Target, an HTH luxR-type domain-containing protein: MPAPDGTITPSLSPQEREALLGIARGKTTAETAADMGVSERTVNTHILRIGGKLGTLECAAMVELAYQQHHLDVPDPVDHVVSLPAEQRSILNGLAGGKTIEQIAADEQRPLSDVRRDARRMLRTLGASSAPYAVTRGWQFGLLGPTANPERSRDVAAVAGSA

Starting binder, a 122-residue nanobody: EVQLLESGGGEVQPGGSLRLSCAASGFTSPPPLMSWYRQAPGKQREWVSVILLEGDTAYAESVKGRFTISRDNAKNTLYLQMSSLRAEDTAVYYCTSSLRGLSSPLGPSFYWGQGTLVTVKP

Predicted complex (target, then binder):
């Protein structure tokens, strides 16, 4: 049986978790800093420390890992389905996995400008102000997480043509 | 046009040192974020280190204590001082730079150099 606390990867401090939660909920670093009563530079320091612990600079990947590893509570699901086109789903998965927009474009052999445009469209489709918040929205819609499914919803009958 | 030009790669013995440089041009102001990535043969590209315009830094655990990132904002030049090099540090090292900080809506928007090869001989 694994030990309760002595054998795991680095844990997030309470301040790191609080900073990440703000970002995961779509707040800017300025808004997060104001909520925490600290400077924006301090929030950036927390983000860098999380990055060092998790091995990524991508805040979207930090949020994804935080949900997977239970550093943050998984958000409640929403009970309606969004239609996320294949190009947008690929971008969401790539960002959650820690790829940059440039890496996604290179991996998919797509022009960078097209991928940037599709990423902005993805944000609008998910009702997200940022990629980290898009990850949270992806968990809420069932597009990410342990039971991720392109057609996940109790109301799936309203979405024609889902694969 | 934004351009990143890496230099300083080469062959070195285990335990040795190298200093990588990356000259950035085509930016109208110093980039908020510059970083190094590397890709070993047959492996995924991985992040190595980052430095913000304000001077804050972070390192991947595999290089912490051995590598030091720095930047000269007046010259738009990024450096990576590598010491105590090991065989597993053999990779093509890529300079990156972003006009956007860590918290921008889609994350950093990286420009990439063509890379410089570092080979640590067994």
């Amino acid at each position: 049986m694994p030990a309760p606390d002595g054998t795991i990867t680095p844990s997030l401090s309470p301040q790191e978790r609080e900073a990440l939660l703000g970002i995961a909920r779509g707040k800017t670093t300025a808004e997060t800093a104001a909520d925490m009563g600290v400077s924006e530079r301090t929030v950036n320091t927390h983000i860098l420390r999380i990055g060092g612990k998790l091995g990524t600079l991508e805040c979207a990947a930090m949020v994804e890992l935080a949900y997977q590893q239970h550093h943050l509570d998984v958000p409640d699901p929403v009970d309606h389905v969004v239609s996320l086109p294949a190009e947008q789903r690929s971008i969401l998965n790539g960002l959650a996995g820690g790829k940059t927009i440039e890496q996604i474009a290179a991996d998919e052999q797509r022009p960078l400008s097209d991928v940037r445009r599709d990423a902005r469209r993805m944000l609008r489709t998910l009702g997200a102000s940022s990629a980290p918040y898009a990850v949270t929205r992806g968990w809420q819609f069932g597009l990410l997480g342990p039971t991720a499914n392109p057609e996940r919803s109790r109301d799936v009958a309203a979405v024609a043509g889902s694969a | 046009e934004v351009q990143l030009l890496e230099s300083g790669g080469g062959e070195v013995q285990p335990g040795g040192s190298l200093r990588l440089s990356c000259a950035a041009s085509g930016f109208t102001s110093p980039p908020p974020l510059m970083s190094w990535y590397r890709q070993a043969p047959g492996k995924q590209r991985e992040w190595v280190s980052v430095i913000l315009l304000e001077g804050d830094t972070a390192y991947a655990e595999s290089v912490k204590g051995r590598f030091t990132i720095s930047r000269d904002n007046a010259k738009n030049t990024l450096y990576l001082q590598m010491s105590s090099l090991r065989a597993e540090d053999t990779a093509v090292y890529y300079c990156t730079s972003s006009l956007r900080g860590l918290s921008s809506p889609l994350g950093p928007s990286f420009y990439w150099g063509q890379g410089t090869l570092v080979t640590v001989k067994p």

The site combines helices and loops from two parts of the target. In the first, binder Trp47, Val50, Leu52, Ala58 and Leu102 gather around the hydrophobic target residues Leu48 and Leu57, while binder Glu54 and Asp56 engage target Arg41. In the second, CDR3 reaches target Thr100, Glu102, Ala119, Leu123, Ser130 and Ala131. Numbering is sequential along each chain, not an antibody scheme. All structures and binding effects here are computed from modelled interfaces, not measured. Every swap is in the binder, and each variant is compared with the parent sequence, the best design up to that point.

Pro105Tyr with Phe110Arg, both in CDR3, leaves predicted binding about the same. Tyr105 trades proline's contact with target Ser130 for Arg120, Leu123 and Ser129, and keeps the backbone hydrogen bond to Ala131. Arg110 gives up packing against target Thr100 for a salt bridge with Glu58. Binder Tyr37 also bonds to target Glu58, and binder Ser103 meets target Ile23. The new contacts bring no net gain, and neither swap is kept.

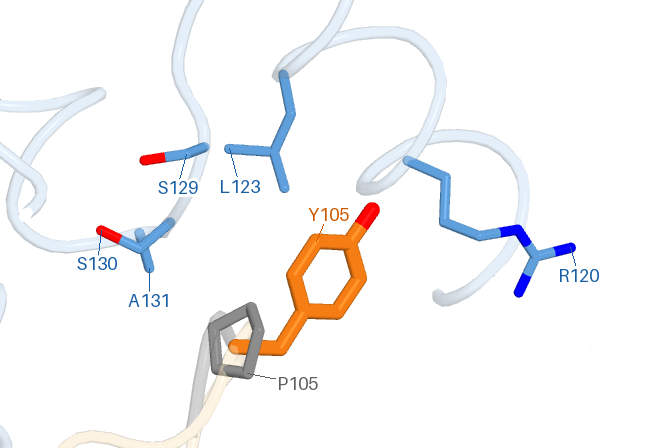
Pro105Tyr beside target Arg120, Leu123, Ser129, Ser130 and Ala131, with the old side chain gray, the new one orange and target residues blue. The close-ups each come from a single predicted structure, whose polar contacts are dashed; the description keeps to bonds found in a majority of the models.

Ser35Gly, in CDR1, is computed to be unfavorable. The serine only grazes target Leu57, and glycine makes no lasting contact, although binder Asp56 gains a hydrogen bond to target Thr45. So small a loss hardly explains the result; the serine may help support the nanobody's own structure.

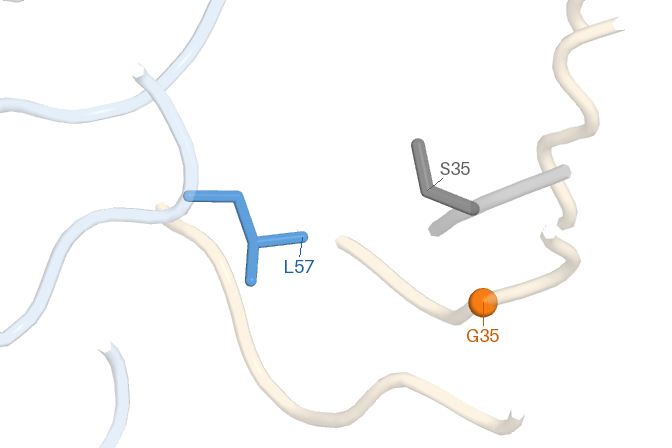
Ser35Gly next to target Leu57.

Val50Asn in CDR2 with Pro105Leu in CDR3 is predicted to bind far worse. In the parent sequence, Val50 rests against target Leu57 and Pro105 against target Ser130. The variant cannot be placed reliably on the target, so its contacts are unknown. A polar amide facing a leucine is a plausible cost, but the two effects cannot be separated.

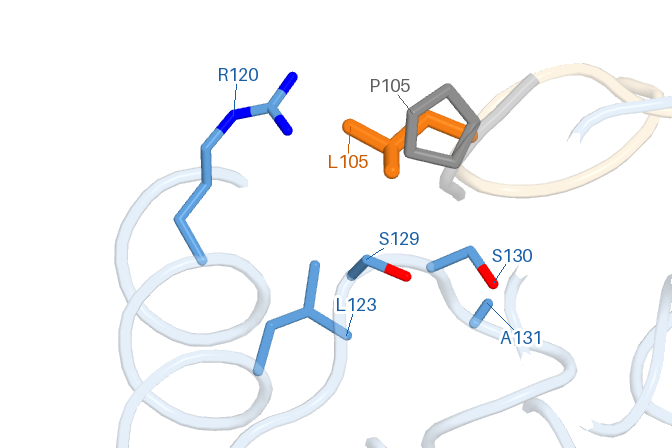
Pro105Leu with target Arg120, Leu123, Ser129, Ser130 and Ala131.

The CDR3 swap Leu106Asn comes out far behind in the prediction. Leucine sits against Ala119 and Leu123 on a target helix, whereas asparagine only brushes Leu123 and Ala131. Nearby, binder Pro105 stops packing against target Ser130, and binder Ser109 loses its hydrogen bond to target Glu102. The leucine probably acts as a hydrophobic anchor for this stretch of the loop, a role that a polar side chain fills poorly.

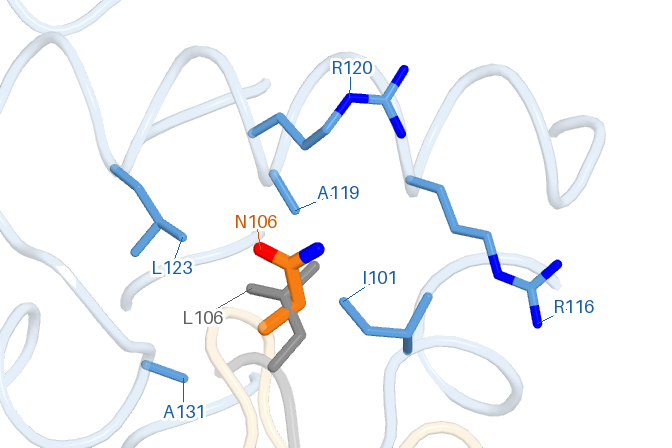
Leu106Asn among target residues including Ala119, Leu123 and Ala131.

Leu52Asp, in CDR2, is predicted to destabilize the complex greatly. Leucine's contact with target Leu48 disappears, as do the backbone hydrogen bond from binder Glu54 to target Arg41 and the packing of binder Phe110 against target Thr100. Binder Val50 now reaches Leu48, without rescuing the variant. A carboxylate is costly to strip of water, and one beside a hydrophobic patch may unsettle the wider interface.

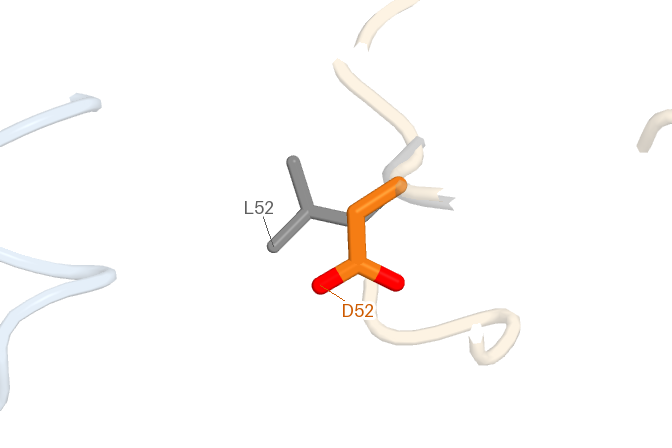
Leu52Asp, with the old binder laid onto the new pose and no target residue close enough to draw.

Together, the CDR2 swaps Thr57Leu and Ala58Val are predicted to bind worse. Binder position 57 loses its faint contact with target Leu48, while Val58 lies against that leucine as alanine does. Gains elsewhere, at target Arg41 and Thr45, do not compensate. The added bulk may fit poorly, though either swap could be responsible.

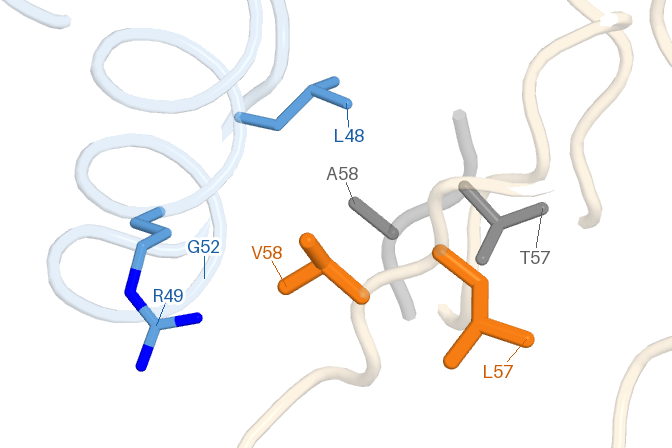
Thr57Leu and Ala58Val near target Leu48, Arg49 and Gly52.

Leu52Val comes out about level in the prediction and is not carried forward. The shorter valine has no stable contact with target Leu48. Since aspartate loses the same contact and fares much worse, its penalty probably comes from charge or polarity more than from the missing packing.

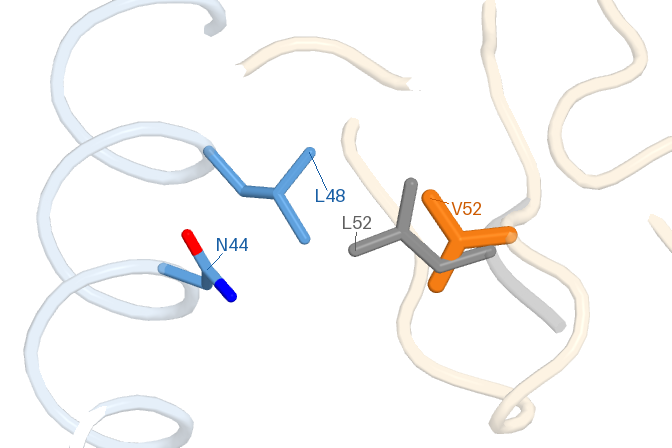
Leu52Val beside target Asn44 and Leu48.

Ser35Leu with Phe110Tyr is computed to be roughly neutral. Leu35, like serine, only skims target Leu57. Tyr110 keeps the ring against target Thr100 and adds a hydrogen bond to target Glu58, while binder Glu54 gains packing against target Arg41. The swaps could each be neutral or could cancel, and the parent sequence stays as it is.

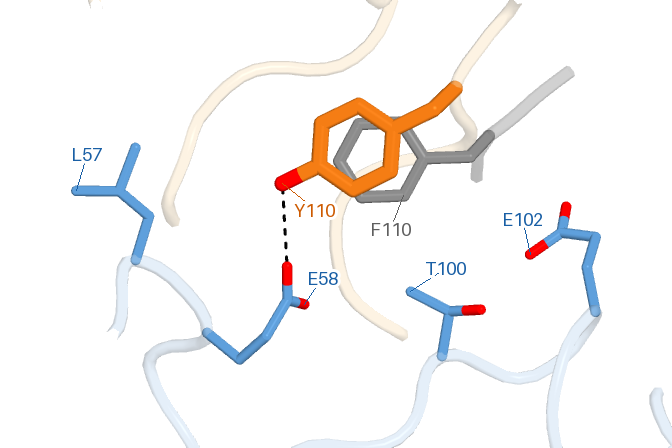
Phe110Tyr with target Leu57, Glu58, Thr100 and Glu102.

Gly107Asn, in CDR3, falls behind in the prediction. Glycine's light contact with target Glu58 goes, along with the hydrogen bond from binder Ser109 to target Glu102, although binder Leu102 picks up target Asn44. Glycine allows tight backbone turns and takes little room, and the loop may depend on either property.

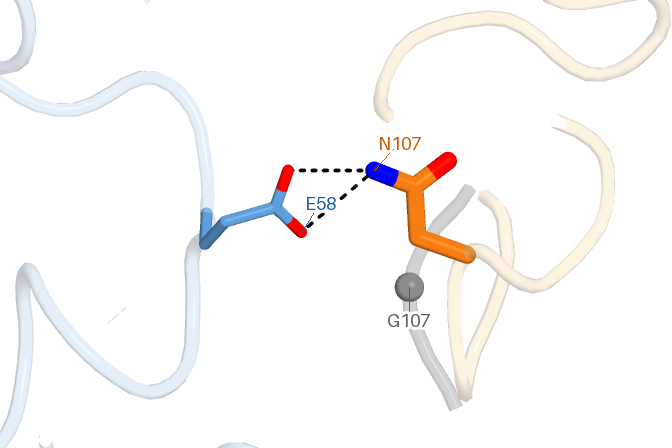
Gly107Asn next to target Glu58.

With Pro105Val, predicted binding is essentially unchanged, and proline stays. Valine loses the packing against target Ser130 but preserves the hydrogen bond to target Ala131. That bond joins two backbones, which may explain why the side chain can vary.

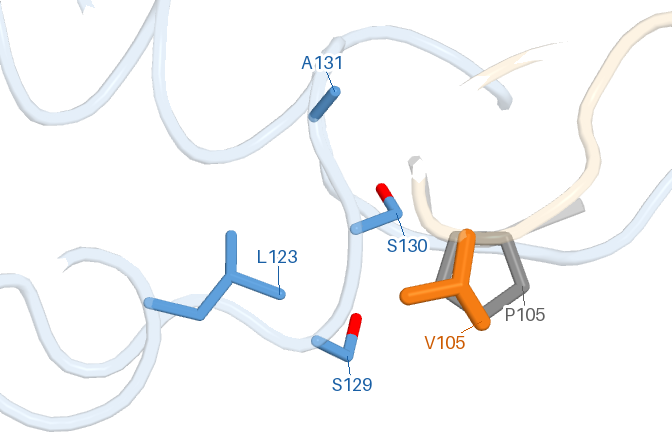
Pro105Val near target Leu123, Ser129, Ser130 and Ala131.

Glu54Asp in CDR2 with Leu102Phe in CDR3 makes no clear difference to the prediction. Asp54 forms a salt bridge with target Arg41, while binder Asp56 loses its own and bonds to target Thr45. Phe102 retains target Ile47 and Leu48, adds Asn44 and Cys59, and gives up Leu57. Both swaps seem to exchange contacts for others of similar worth, and neither is kept.

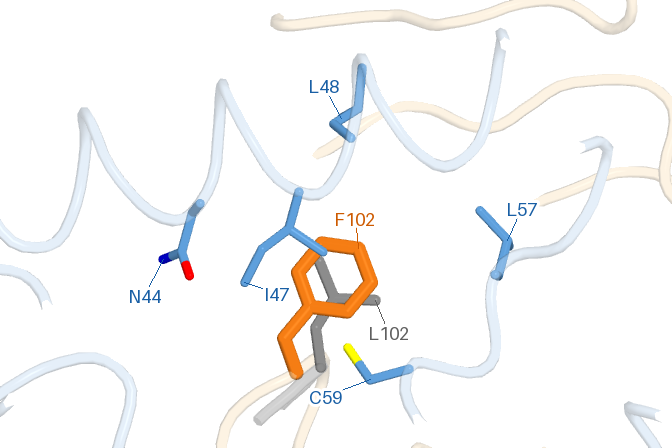
Leu102Phe among target Asn44, Ile47, Leu48, Leu57 and Cys59.

Phe110Tyr alone is predicted to bind better and becomes part of the parent sequence. The ring still lies against target Thr100 and now also against Glu58, with which it forms a hydrogen bond. Tyrosine's hydroxyl can serve a carboxylate without sacrificing aromatic packing, the likely source of the gain. This suggests that Ser35Leu offsets the benefit in the earlier pair.

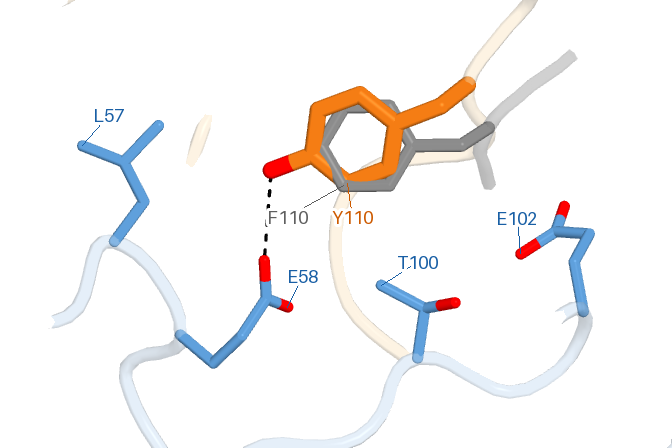
Phe110Tyr beside target Leu57, Glu58, Thr100 and Glu102.

Against this new parent sequence, Tyr110Leu is computed to be unfavorable. Leucine cannot hydrogen-bond to target Glu58 and makes only marginal contact with target Thr100 and Glu102. Binder Ser103 also loses contact with target Thr29. Hydrophobicity alone apparently cannot replace tyrosine's reach and polar tip.

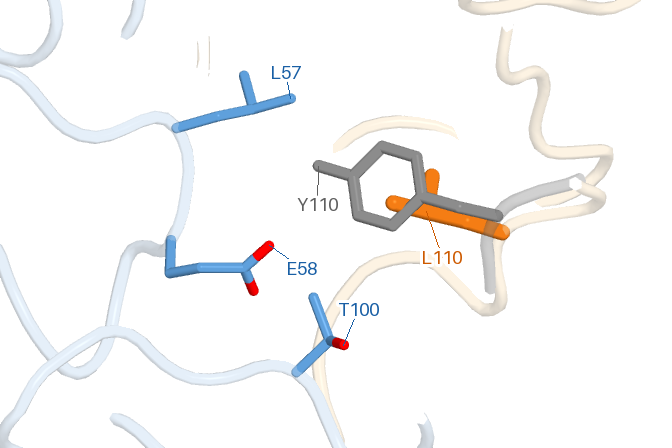
Tyr110Leu with target Leu57, Glu58 and Thr100.

Ala58Thr is predicted to destabilize the complex. Threonine keeps alanine's packing against target Leu48 and even adds a hydrogen bond to its backbone, so the contacts do not explain the loss. Taken with the earlier variant containing valine here, the result suggests that a branched side chain fits poorly so close to the target helix.

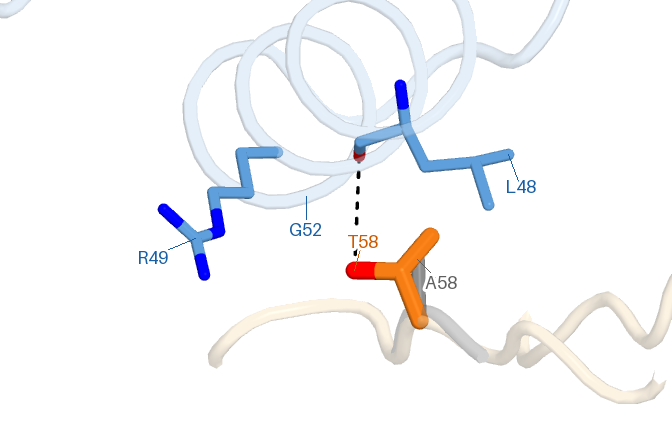
Ala58Thr near target Leu48, Arg49 and Gly52.

The CDR3 pair Leu102Met and Pro105Thr comes out behind in the prediction. Met102 contacts target Leu48 and Leu57, where the leucine in the current parent sequence packs against Leu48 alone. Thr105 holds the backbone bond to target Ala131 but loses Ser130. Valine loses that contact without penalty, so the cause is unclear; methionine's flexibility and threonine's polarity are both candidates.

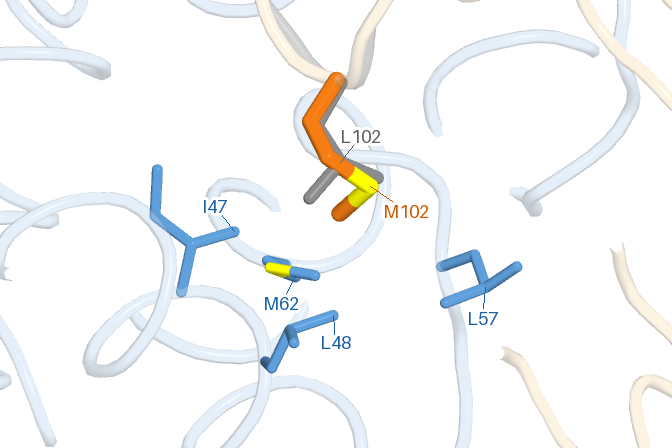
Leu102Met among target Ile47, Leu48, Leu57 and Met62.

Ala58Gly in CDR2 with Ser103Leu in CDR3 is predicted to stabilize the complex, and both swaps are kept. Where Ser103 meets only target Thr29, leucine also reaches Ile23 and Cys59, a largely nonpolar surface suited to its side chain. Gly58 retains just a slight contact with target Leu48. Elsewhere, binder Glu61 gains a backbone-to-backbone hydrogen bond with target Gly52, binder Leu52 adds target Asn44, and binder Trp47 loses target Gly55. Leucine may bury more surface and glycine may allow a closer approach, but neither is tested alone.

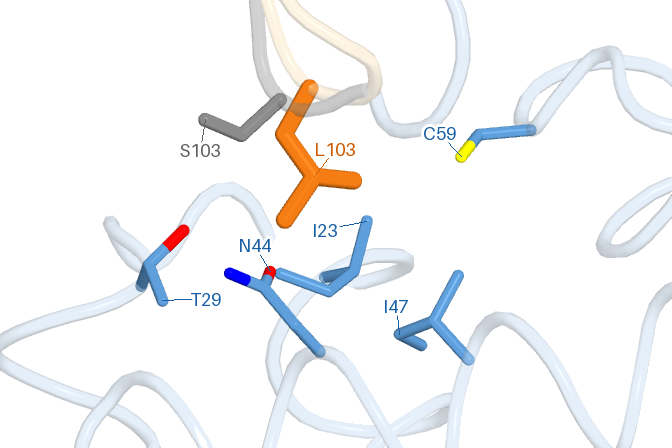
Ser103Leu with target Ile23, Thr29, Asn44, Ile47 and Cys59.

The best design overall carries Ala58Gly, Ser103Leu and Phe110Tyr. Its interface is modelled with confidence, and it is predicted to bind far better than the starting nanobody.

Final binder: EVQLLESGGGEVQPGGSLRLSCAASGFTSPPPLMSWYRQAPGKQREWVSVILLEGDTGYAESVKGRFTISRDNAKNTLYLQMSSLRAEDTAVYYCTSSLRGLLSPLGPSYYWGQGTLVTVKP

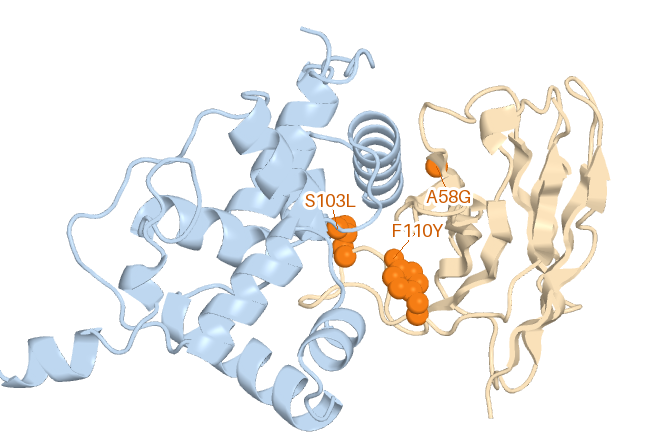
The whole final complex, with the target pale blue, the binder pale orange and the side chains that differ from the start as orange spheres.

For this target, the predictions favor a hydrophobic core edged with polar bonds. Binder Trp47, Val50, Leu52 and Leu102 cover the region of target Leu48 and Leu57, and binder Leu106 provides a second anchor at target Ala119 and Leu123. Tyrosine is the preferred residue at binder position 110, where it both packs against target Thr100 and bonds to Glu58. Leucine at 103 and glycine at 58 are favored as a pair. Around this core, the final model has salt bridges from binder Asp56 to target Arg41 and from binder Arg100 to target Glu102, plus a backbone bond from binder Pro105 to target Ala131.

Valine is tolerated at binder positions 52 and 105. The predictions weigh most heavily against putting aspartate at 52 or asparagine at 106, and possibly asparagine at 50, which is tested only in a pair. They also disfavor branched side chains at 58, leucine at 110, glycine at 35 and asparagine in place of Gly107.